Designing a minibinder against a hydrogenase delta subunit

The starting design is a helical minibinder of 73 residues that lays its second and third helices against the delta subunit of the methyl-viologen-reducing hydrogenase from Desulfofervidus auxilii. Every structure here is a computed model, and each gain, loss or tie is likewise an estimate, not a measurement.

Target sequence, possibly one domain of the protein: MKKLVIFFCQNLSYKKEEIFKVLDFPSEISIRLIPIPCSAEISVGLLLKILETDLDAIFILTCPETSCQSGEGSIRAKKRVEYTQEILEELGLGKDRLVMFEVDDSENLQQIGRNIKKKCLSIT

Starting binder: NEEDEELFEMLLGMSAPAVLRKLIRLIWNFIERIEDDGDDDDDEDEYIKEARKFVRKLKKLLKLVAKKRKEEQ

Structure prediction before any mutation:
Amino acid sequence: MKKLVIFFCQNLSYKKEEIFKVLDFPSEISIRLIPIPCSAEISVGLLLKILETDLDAIFILTCPETSCQSGEGSIRAKKRVEYTQEILEELGLGKDRLVMFEVDDSENLQQIGRNIKKKCLSIT
Amino acid sequence: NEEDEELFEMLLGMSAPAVLRKLIRLIWNFIERIEDDGDDDDDEDEYIKEARKFVRKLKKLLKLVAKKRKEEQ
Repeated sequence: MKKLVIFFCQNLSYKKEEIFKVLDFPSEISIRLIPIPCSAEISVGLLLKILETDLDAIFILTCPETSCQSGEGSIRAKKRVEYTQEILEELGLGKDRLVMFEVDDSENLQQIGRNIKKKCLSIT
Repeated sequence: NEEDEELFEMLLGMSAPAVLRKLIRLIWNFIERIEDDGDDDDDEDEYIKEARKFVRKLKKLLKLVAKKRKEEQ
């Protein structure tokens, strides 16, 4: 059983239940879907704390950079995610344990769900 | 150097998953100690440089542990 944390920005036009339904994960994947007011609240320290636990991956669903209501929120989050990915790669864990996606619409969200499922199958 | 030797010996006694968790914890603790100084854009880049130096040191230890385990097989 794979264990995931998925953060999502509350500025997205989706409620938690809608995101869960659209992603449509099989029962073999255990998901904790966590709303955040803005992706800028994600820090390197927080991501590493979560990754230290018995968890397979973190995914982050954020607004596109061009439409972020906080102005710089998704840009700051992207830098922090990229640095955390660098650390994971240095340790040999690979980049797929932490991935950020920009969500444009519901079809894009469905594709993100398929991408997440594929990445989970490749994680050992 | 004595601290690095103690860490090396500790890591040798751990399973591979435990080693990775320990390294993640050490990195997280290090970042927490220095993160308070980098709240604006330029300062955030500065603390990242210090964290990279620390991570490179831990990566070298990880390589030494892996090498030592391979030699002892």

From binder helix 2, L20, L23, I24, I27 and W28 cover a hydrophobic patch formed by target L48, I87, L91 and L93, while binder R21 and R25 pair with target D54 and E52. From binder helix 3, I48, A51 and R52 gather around target Y83, and binder V55 and K59 lie against target E90. Binder E44 and R52 add salt bridges to target R80 and E86. Each step below modifies the best design so far, the incumbent, and is compared with it. All changes are to the binder.

Step 1, K22A/K59N, gives a poorer predicted binder. Binder position 22 has no lasting contact in either form. At 59, a lysine resting on target E90 becomes an asparagine hydrogen-bonded to it. Losing positive charge near an acidic surface may outweigh the new bond, but the two changes cannot be separated. The starting design stays.

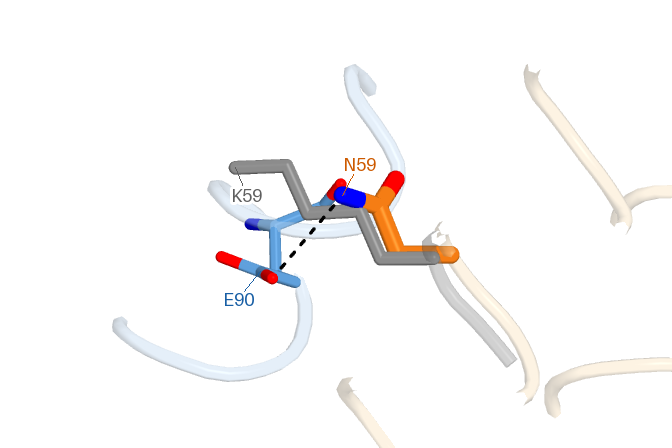
Binder K59N beside target E90, with the old side chain in gray, the new one in orange and the target in blue. Throughout, dashed lines are the polar contacts of just the one model drawn; a bond that most other predictions lack is treated as absent in the text.

Step 2, L20N/W28R/L62K, makes a better predicted binder and becomes the incumbent. Binder N20 still touches target L93. Binder R28 lies along target L48 and K49 as the tryptophan did, reaches G45 and forms a salt bridge with E52: arginine offers both a nonpolar stem and a charged tip. Binder K62 hydrogen-bonds to the backbone of target L91, which the leucine only grazed. These polar contacts plausibly help, although the credit is shared and some contacts with target R80 and Y83 are lost.

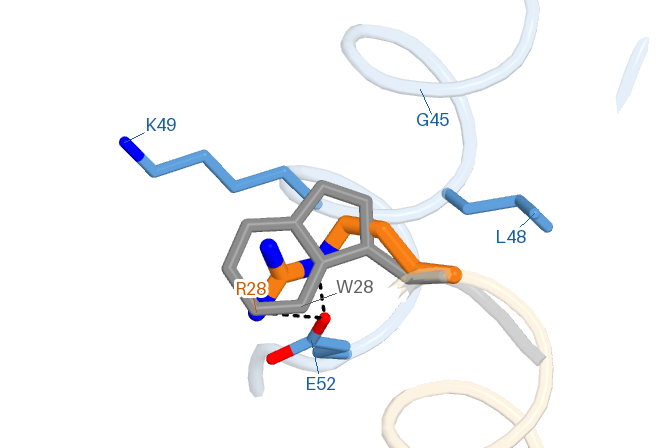
Binder W28R with target G45, L48, K49 and E52.

Step 3 is K62R/A66L, a poorer predicted binder, and is dropped. Binder R62 keeps the backbone hydrogen bond to target L91 and leans on that residue, while position 66 stays clear of the target. The salt bridge that binder K59 makes with target E90 in the incumbent disappears, which may be the cost.

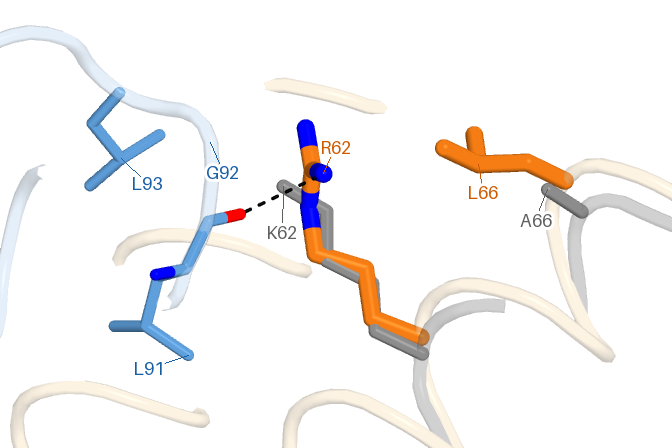
Binder K62R/A66L with target L91, G92 and L93.

Step 4, K22L/A66L, leaves predicted binding about the same. Neither position engages the target before or after, so the leucines add nothing visible to the interface. The incumbent stands.

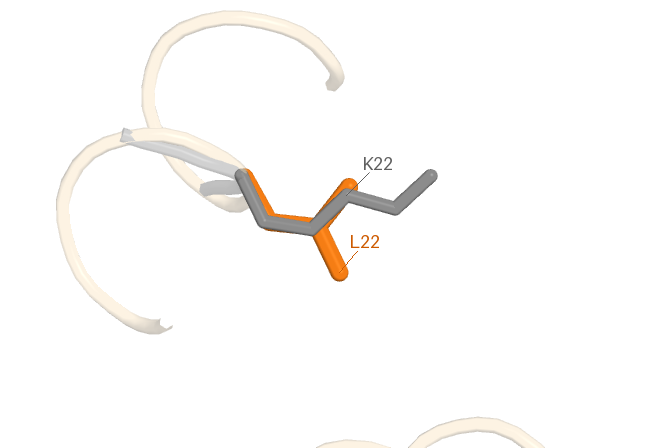
Binder K22L, with no target residue near enough to draw.

Step 5 brings I27V/I48Y, and the result is a better predicted binder, so both carry forward. The smaller binder V27 keeps target I87 but lets go of L91. Where binder I48 only brushed target Y83, the tyrosine lies against target Y83, E86 and I87 and hydrogen-bonds to E86. Nearby, binder E44 regains its salt bridge with target R80, and binder D45 pairs with target K79 and hydrogen-bonds to Y83. The larger ring probably helps seat this end of helix 3, though it is not tested alone.

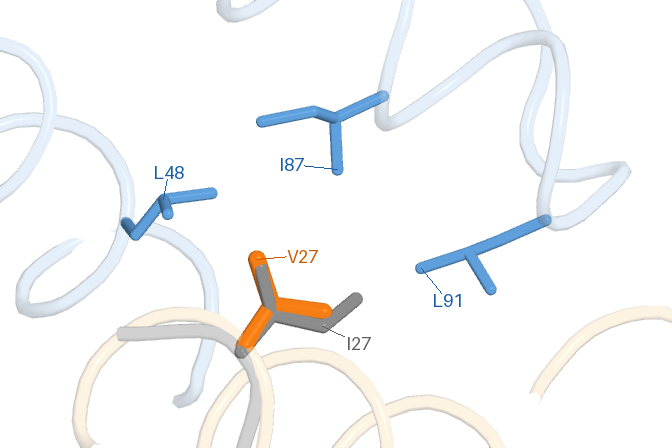
Binder I27V with target L48, I87 and L91.

Step 6, I24E/Y48I, produces a far poorer predicted binder and is discarded. Binder I24 sat among target L48, L51, E52 and L93. The glutamate keeps only L93 and finds a salt bridge with target R97. Meanwhile, isoleucine at binder 48 reaches only target Y83. Putting a charge into a largely hydrophobic site is likely expensive even with an ion pair, and losing the tyrosine may add to the damage.

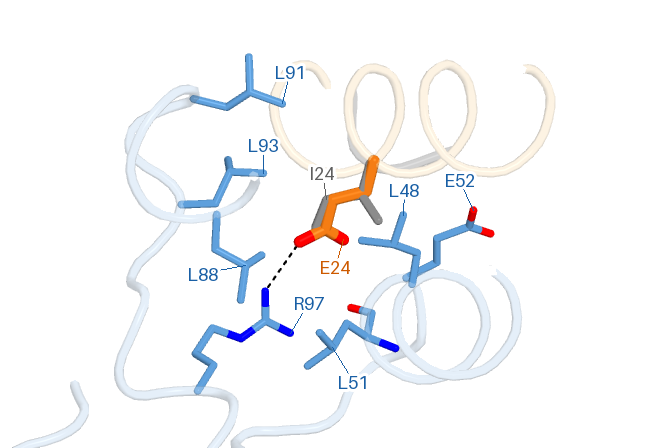
Binder I24E among target L48, L51, E52, L88, L91, L93 and R97.

Step 7, R25K/D45S, is about as good a predicted binder as the incumbent, which stays. Binder K25 touches target E52 without the former salt bridge, and binder S45 gives up the bonds to target K79 and Y83. Binder Y48 also loses target E86. Apparently these polar contacts are not indispensable.

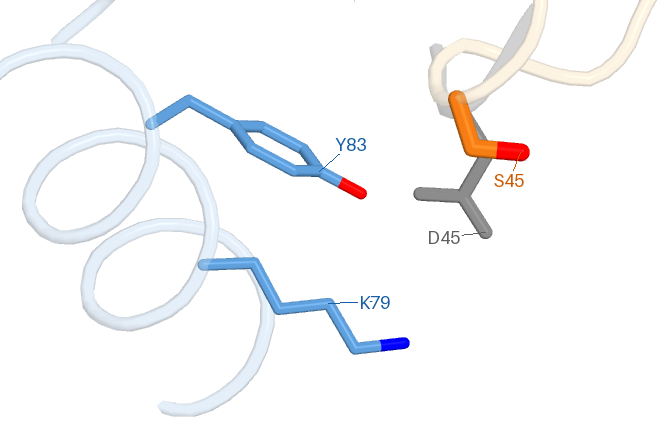
Binder D45S with target K79 and Y83.

Step 8, I24V/D37E, makes no real difference to predicted binding and is not kept. Binder V24 still meets target L48, L51 and E52, losing L93, and binder position 37 remains off the interface. Set beside step 6, this suggests that position 24 accepts a smaller hydrophobic residue much more readily than an acid.

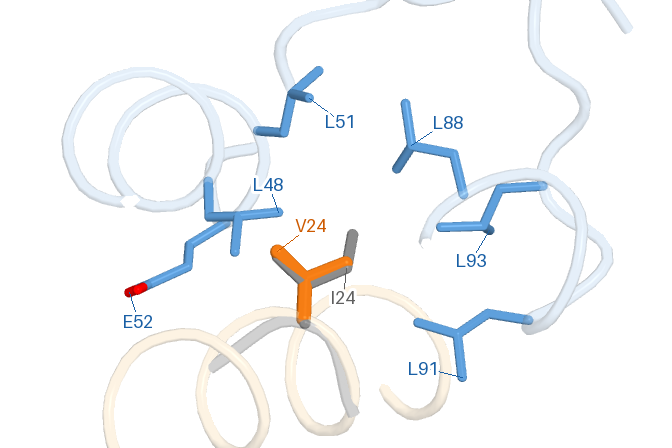
Binder I24V among target L48, L51, E52, L88, L91 and L93.

Step 9 is R28S/L58A, and it is a much poorer predicted binder. Binder S28 retains target L48 but loses G45, K49 and the salt bridge to E52. Binder position 58 only skims target L91 either way. The lost reach at 28 is the most visible explanation, though alanine at 58 could also loosen the binder's own packing. New contacts with target V44 and K49 do not rescue it, and the incumbent holds.

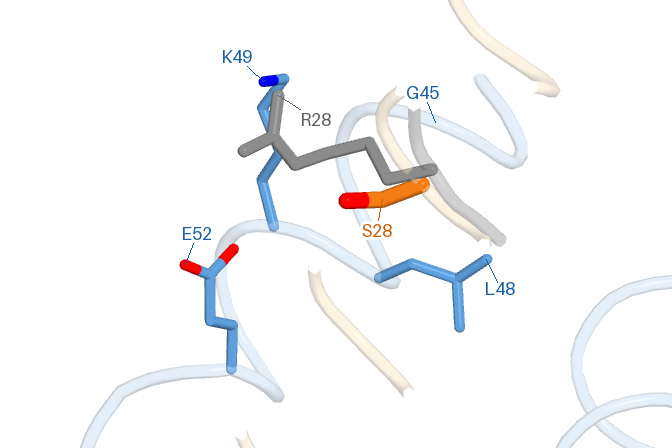
Binder R28S with target G45, L48, K49 and E52.

Step 10, R25F/D45N/L58Y, yields a far poorer predicted binder and is set aside. Binder F25 and N45 still touch target E52 and Y83 respectively, but their salt bridges are gone. Step 7 lost the same bridges without harm, so suspicion falls on the bulky rings at 25 and 58. Binder Y58 hardly meets target L91, and the contacts do not settle the cause.

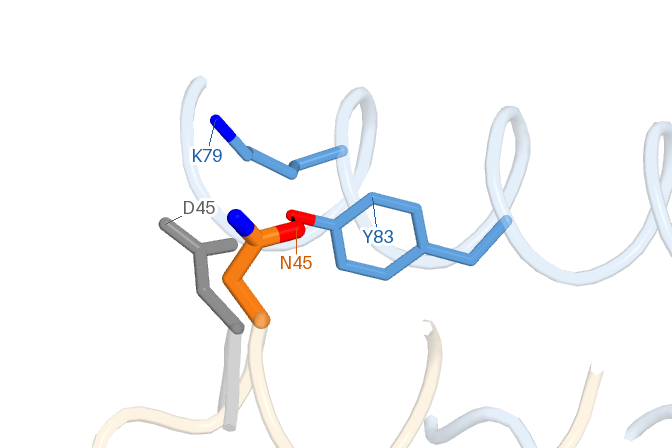
Binder D45N with target K79 and Y83.

Step 11, E44K/V55L, comes out a poorer predicted binder and is not adopted. Reversing the charge at binder 44 removes its salt bridge to target R80, and binder D45 loses target K79 too. A lysine would be expected to suit that basic patch badly. Binder L55 touches target I87, E90 and L91 just as valine did, although its extra bulk may also matter.

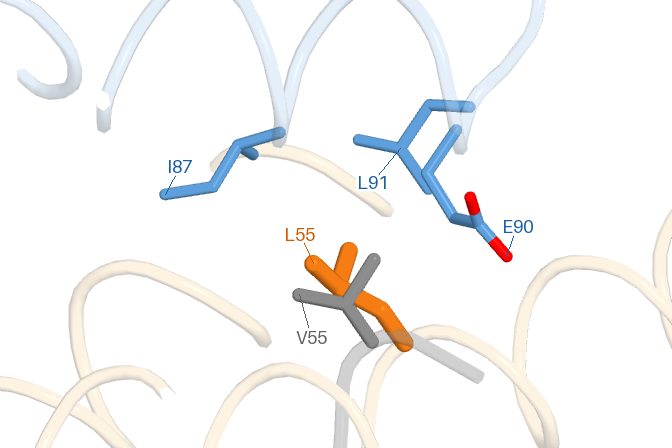
Binder V55L with target I87, E90 and L91.

Step 12, L23I/V55M/L58Y, gives a far poorer predicted binder, leaving the incumbent in place. The model cannot place this variant reliably on the target, so there are no new contacts to read. All three original side chains lie near target L91, which makes crowding there a reasonable guess, but only a guess.

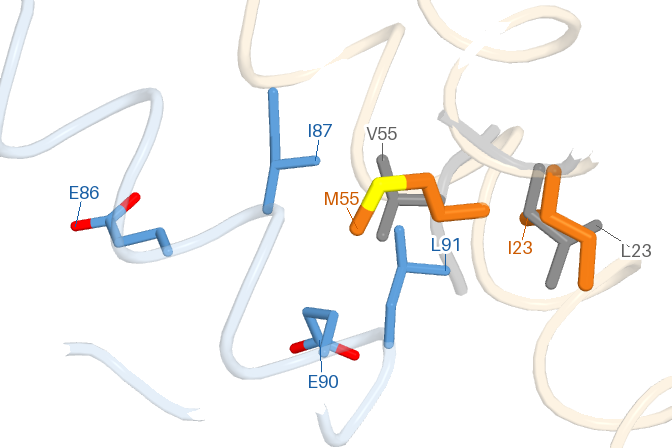
Binder V55M/L23I with target E86, I87, E90 and L91.

Step 13 is D45E/K62R, a poorer predicted binder that goes no further. Binder E45 loses the bonds to target K79 and Y83, and binder R62 loses the hydrogen bond to the backbone of target L91. Since step 7 tolerated similar losses at 45 and step 3 also contained K62R, the arginine is the likelier culprit. It kept its hydrogen bond in step 3, however, so that bond cannot be the whole explanation.

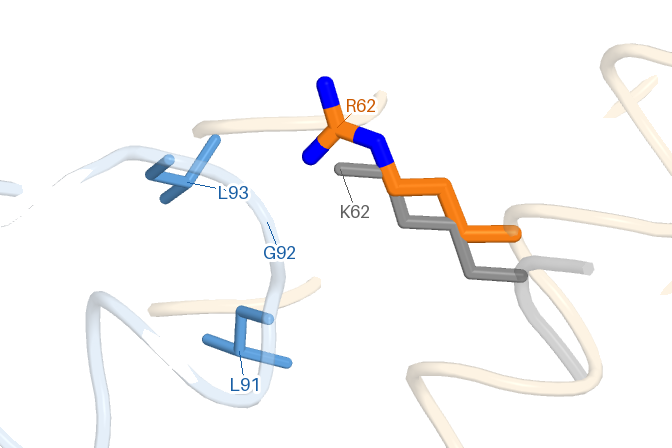
Binder K62R with target L91, G92 and L93.

Step 14, D39G/V55A, is a better predicted binder and takes over as incumbent. Binder A55 keeps target L91 while releasing I87 and E90. Elsewhere binder R21 pairs with target D54, binder V27 regains target L91 and binder D45 settles against target Y83, though binder Y48 leaves target E86. A small residue at 55 may let the helices sit more comfortably, consistent with the leucine and methionine results. Binder G39 makes no steady contact, but it could contribute by relaxing a very acidic loop.

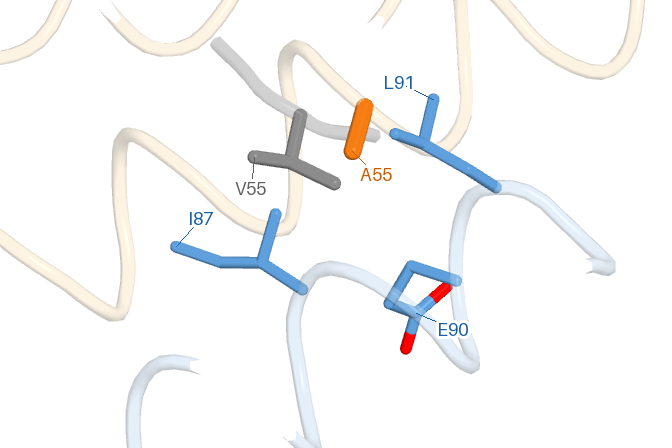
Binder V55A with target I87, E90 and L91.

Step 15, K59N/E72R, delivers a better predicted binder, and both changes are kept. Binder K59 lay against target E90, L91 and G92. The asparagine stays on E90 and L91 and hydrogen-bonds to the E90 backbone, and binder R56 now touches target E90 as well. Binder position 72 stays off the target, so any effect is presumably indirect, perhaps through overall charge. K59N was part of a losing pair in step 1, so either its surroundings or its partner change makes the difference.

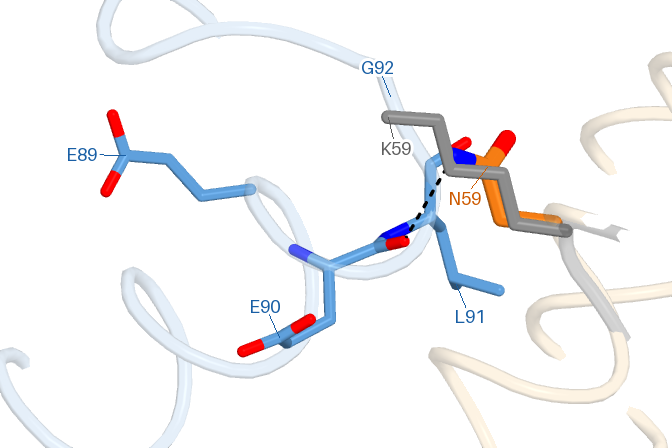
Binder K59N with target E89, E90, L91 and G92.

Step 16, D45E/K60R, roughly ties in predicted binding, and the incumbent remains. Binder E45 rests on target Y83 but loses the hydrogen bonds to it and the salt bridge to target K79. Binder position 60 has no lasting contact either way. The tie adds to the case against K62R in step 13.

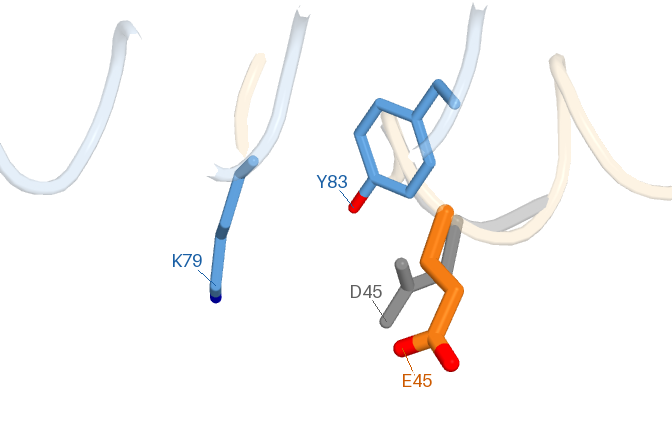
Binder D45E with target K79 and Y83.

Step 17, E50L/F54Y, is neither a better nor a poorer predicted binder and is not carried forward. Neither binder position holds a contact with the target before or after, which fits the neutral result.

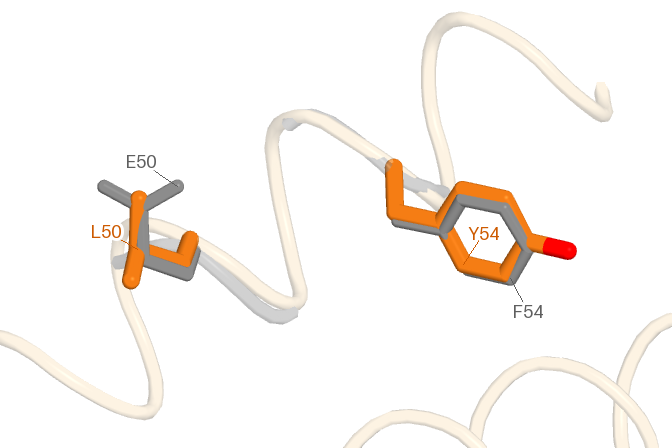
Binder E50L/F54Y, with no target residue near enough to draw.

Step 18, R28W/N59Y, makes a poorer predicted binder and is dropped. Binder W28 covers target L48 and K49 but cannot form the salt bridge with E52. Binder Y59 spreads over target E90, L91 and G92 without the backbone hydrogen bond, and binder R21 loses target T53 and D54. Both changes trade a polar interaction for aromatic bulk, and either could be responsible.

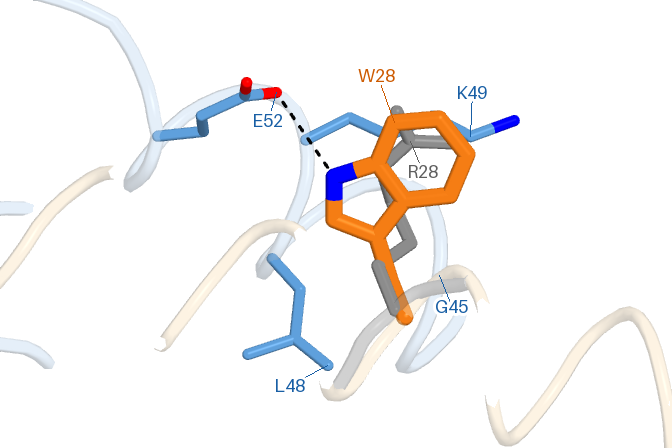
Binder R28W with target G45, L48, K49 and E52.

Step 19, N1G/D45E, leaves predicted binding essentially level, so the incumbent stays. Binder position 1 makes no steady contact, and binder E45 gives up the bonds to target K79 and Y83, only grazing the ring. Again the aspartate's contacts seem to matter less than their appearance suggests.

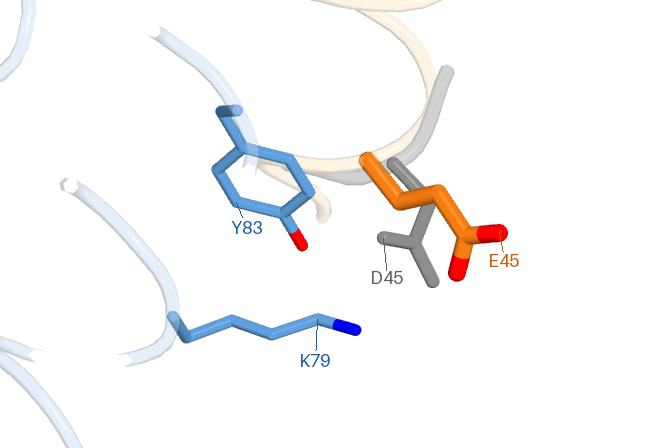
Binder D45E beside target K79 and Y83.

The best design overall is the one from step 15. It carries L20N/I27V/W28R/D39G/I48Y/V55A/K59N/L62K/E72R, has a confidently modelled interface and is a far better predicted binder than the start.

Final binder: NEEDEELFEMLLGMSAPAVNRKLIRLVRNFIERIEDDGGDDDDEDEYYKEARKFARKLNKLKKLVAKKRKERQ

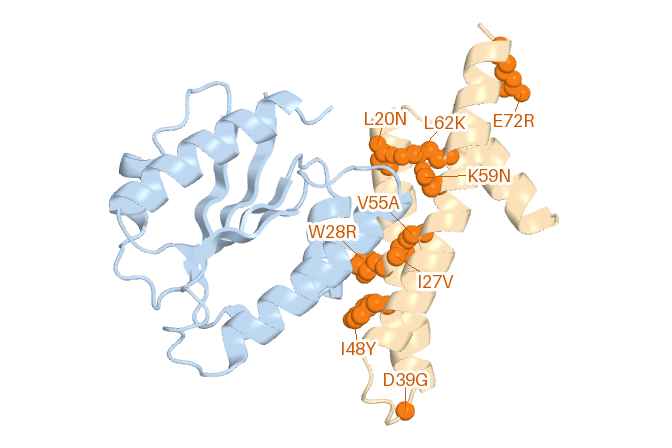
The final complex, with the target in pale blue, the binder in pale orange and the side chains that differ from the start as orange spheres.

The predictions favor a hydrophobic center of modest bulk. Binder L23, I24, V27, A51, A55 and L58 cover target L48, L51, I87, L88, L91 and L93, with isoleucine or valine suitable at binder 24 and a small residue preferred at 55. The place for a ring is binder 48, where tyrosine ends up against target V44 and Y83.

Around that center, they favor matching charges and hydrogen bonds to the target backbone. Arginine at binder 28 both lies along target L48 and K49 and pairs with E52, while binder R21, R25, R52 and R56 meet the target's acidic D54, E52, E86 and E90. Binder E44 suits target R80, and binder position 45 is more forgiving. Binder N59 and K62 bond to the backbone of target E90 and L91, where that helix ends.

The predictions argue against an acid at binder 24, serine or tryptophan at 28, lysine at 44, larger residues at 55, alanine or tyrosine at 58, and arginine at 62, with aromatics at 25 and 59 also suspect. Every step combines changes, so each of these preferences is an inference from the pattern across variants.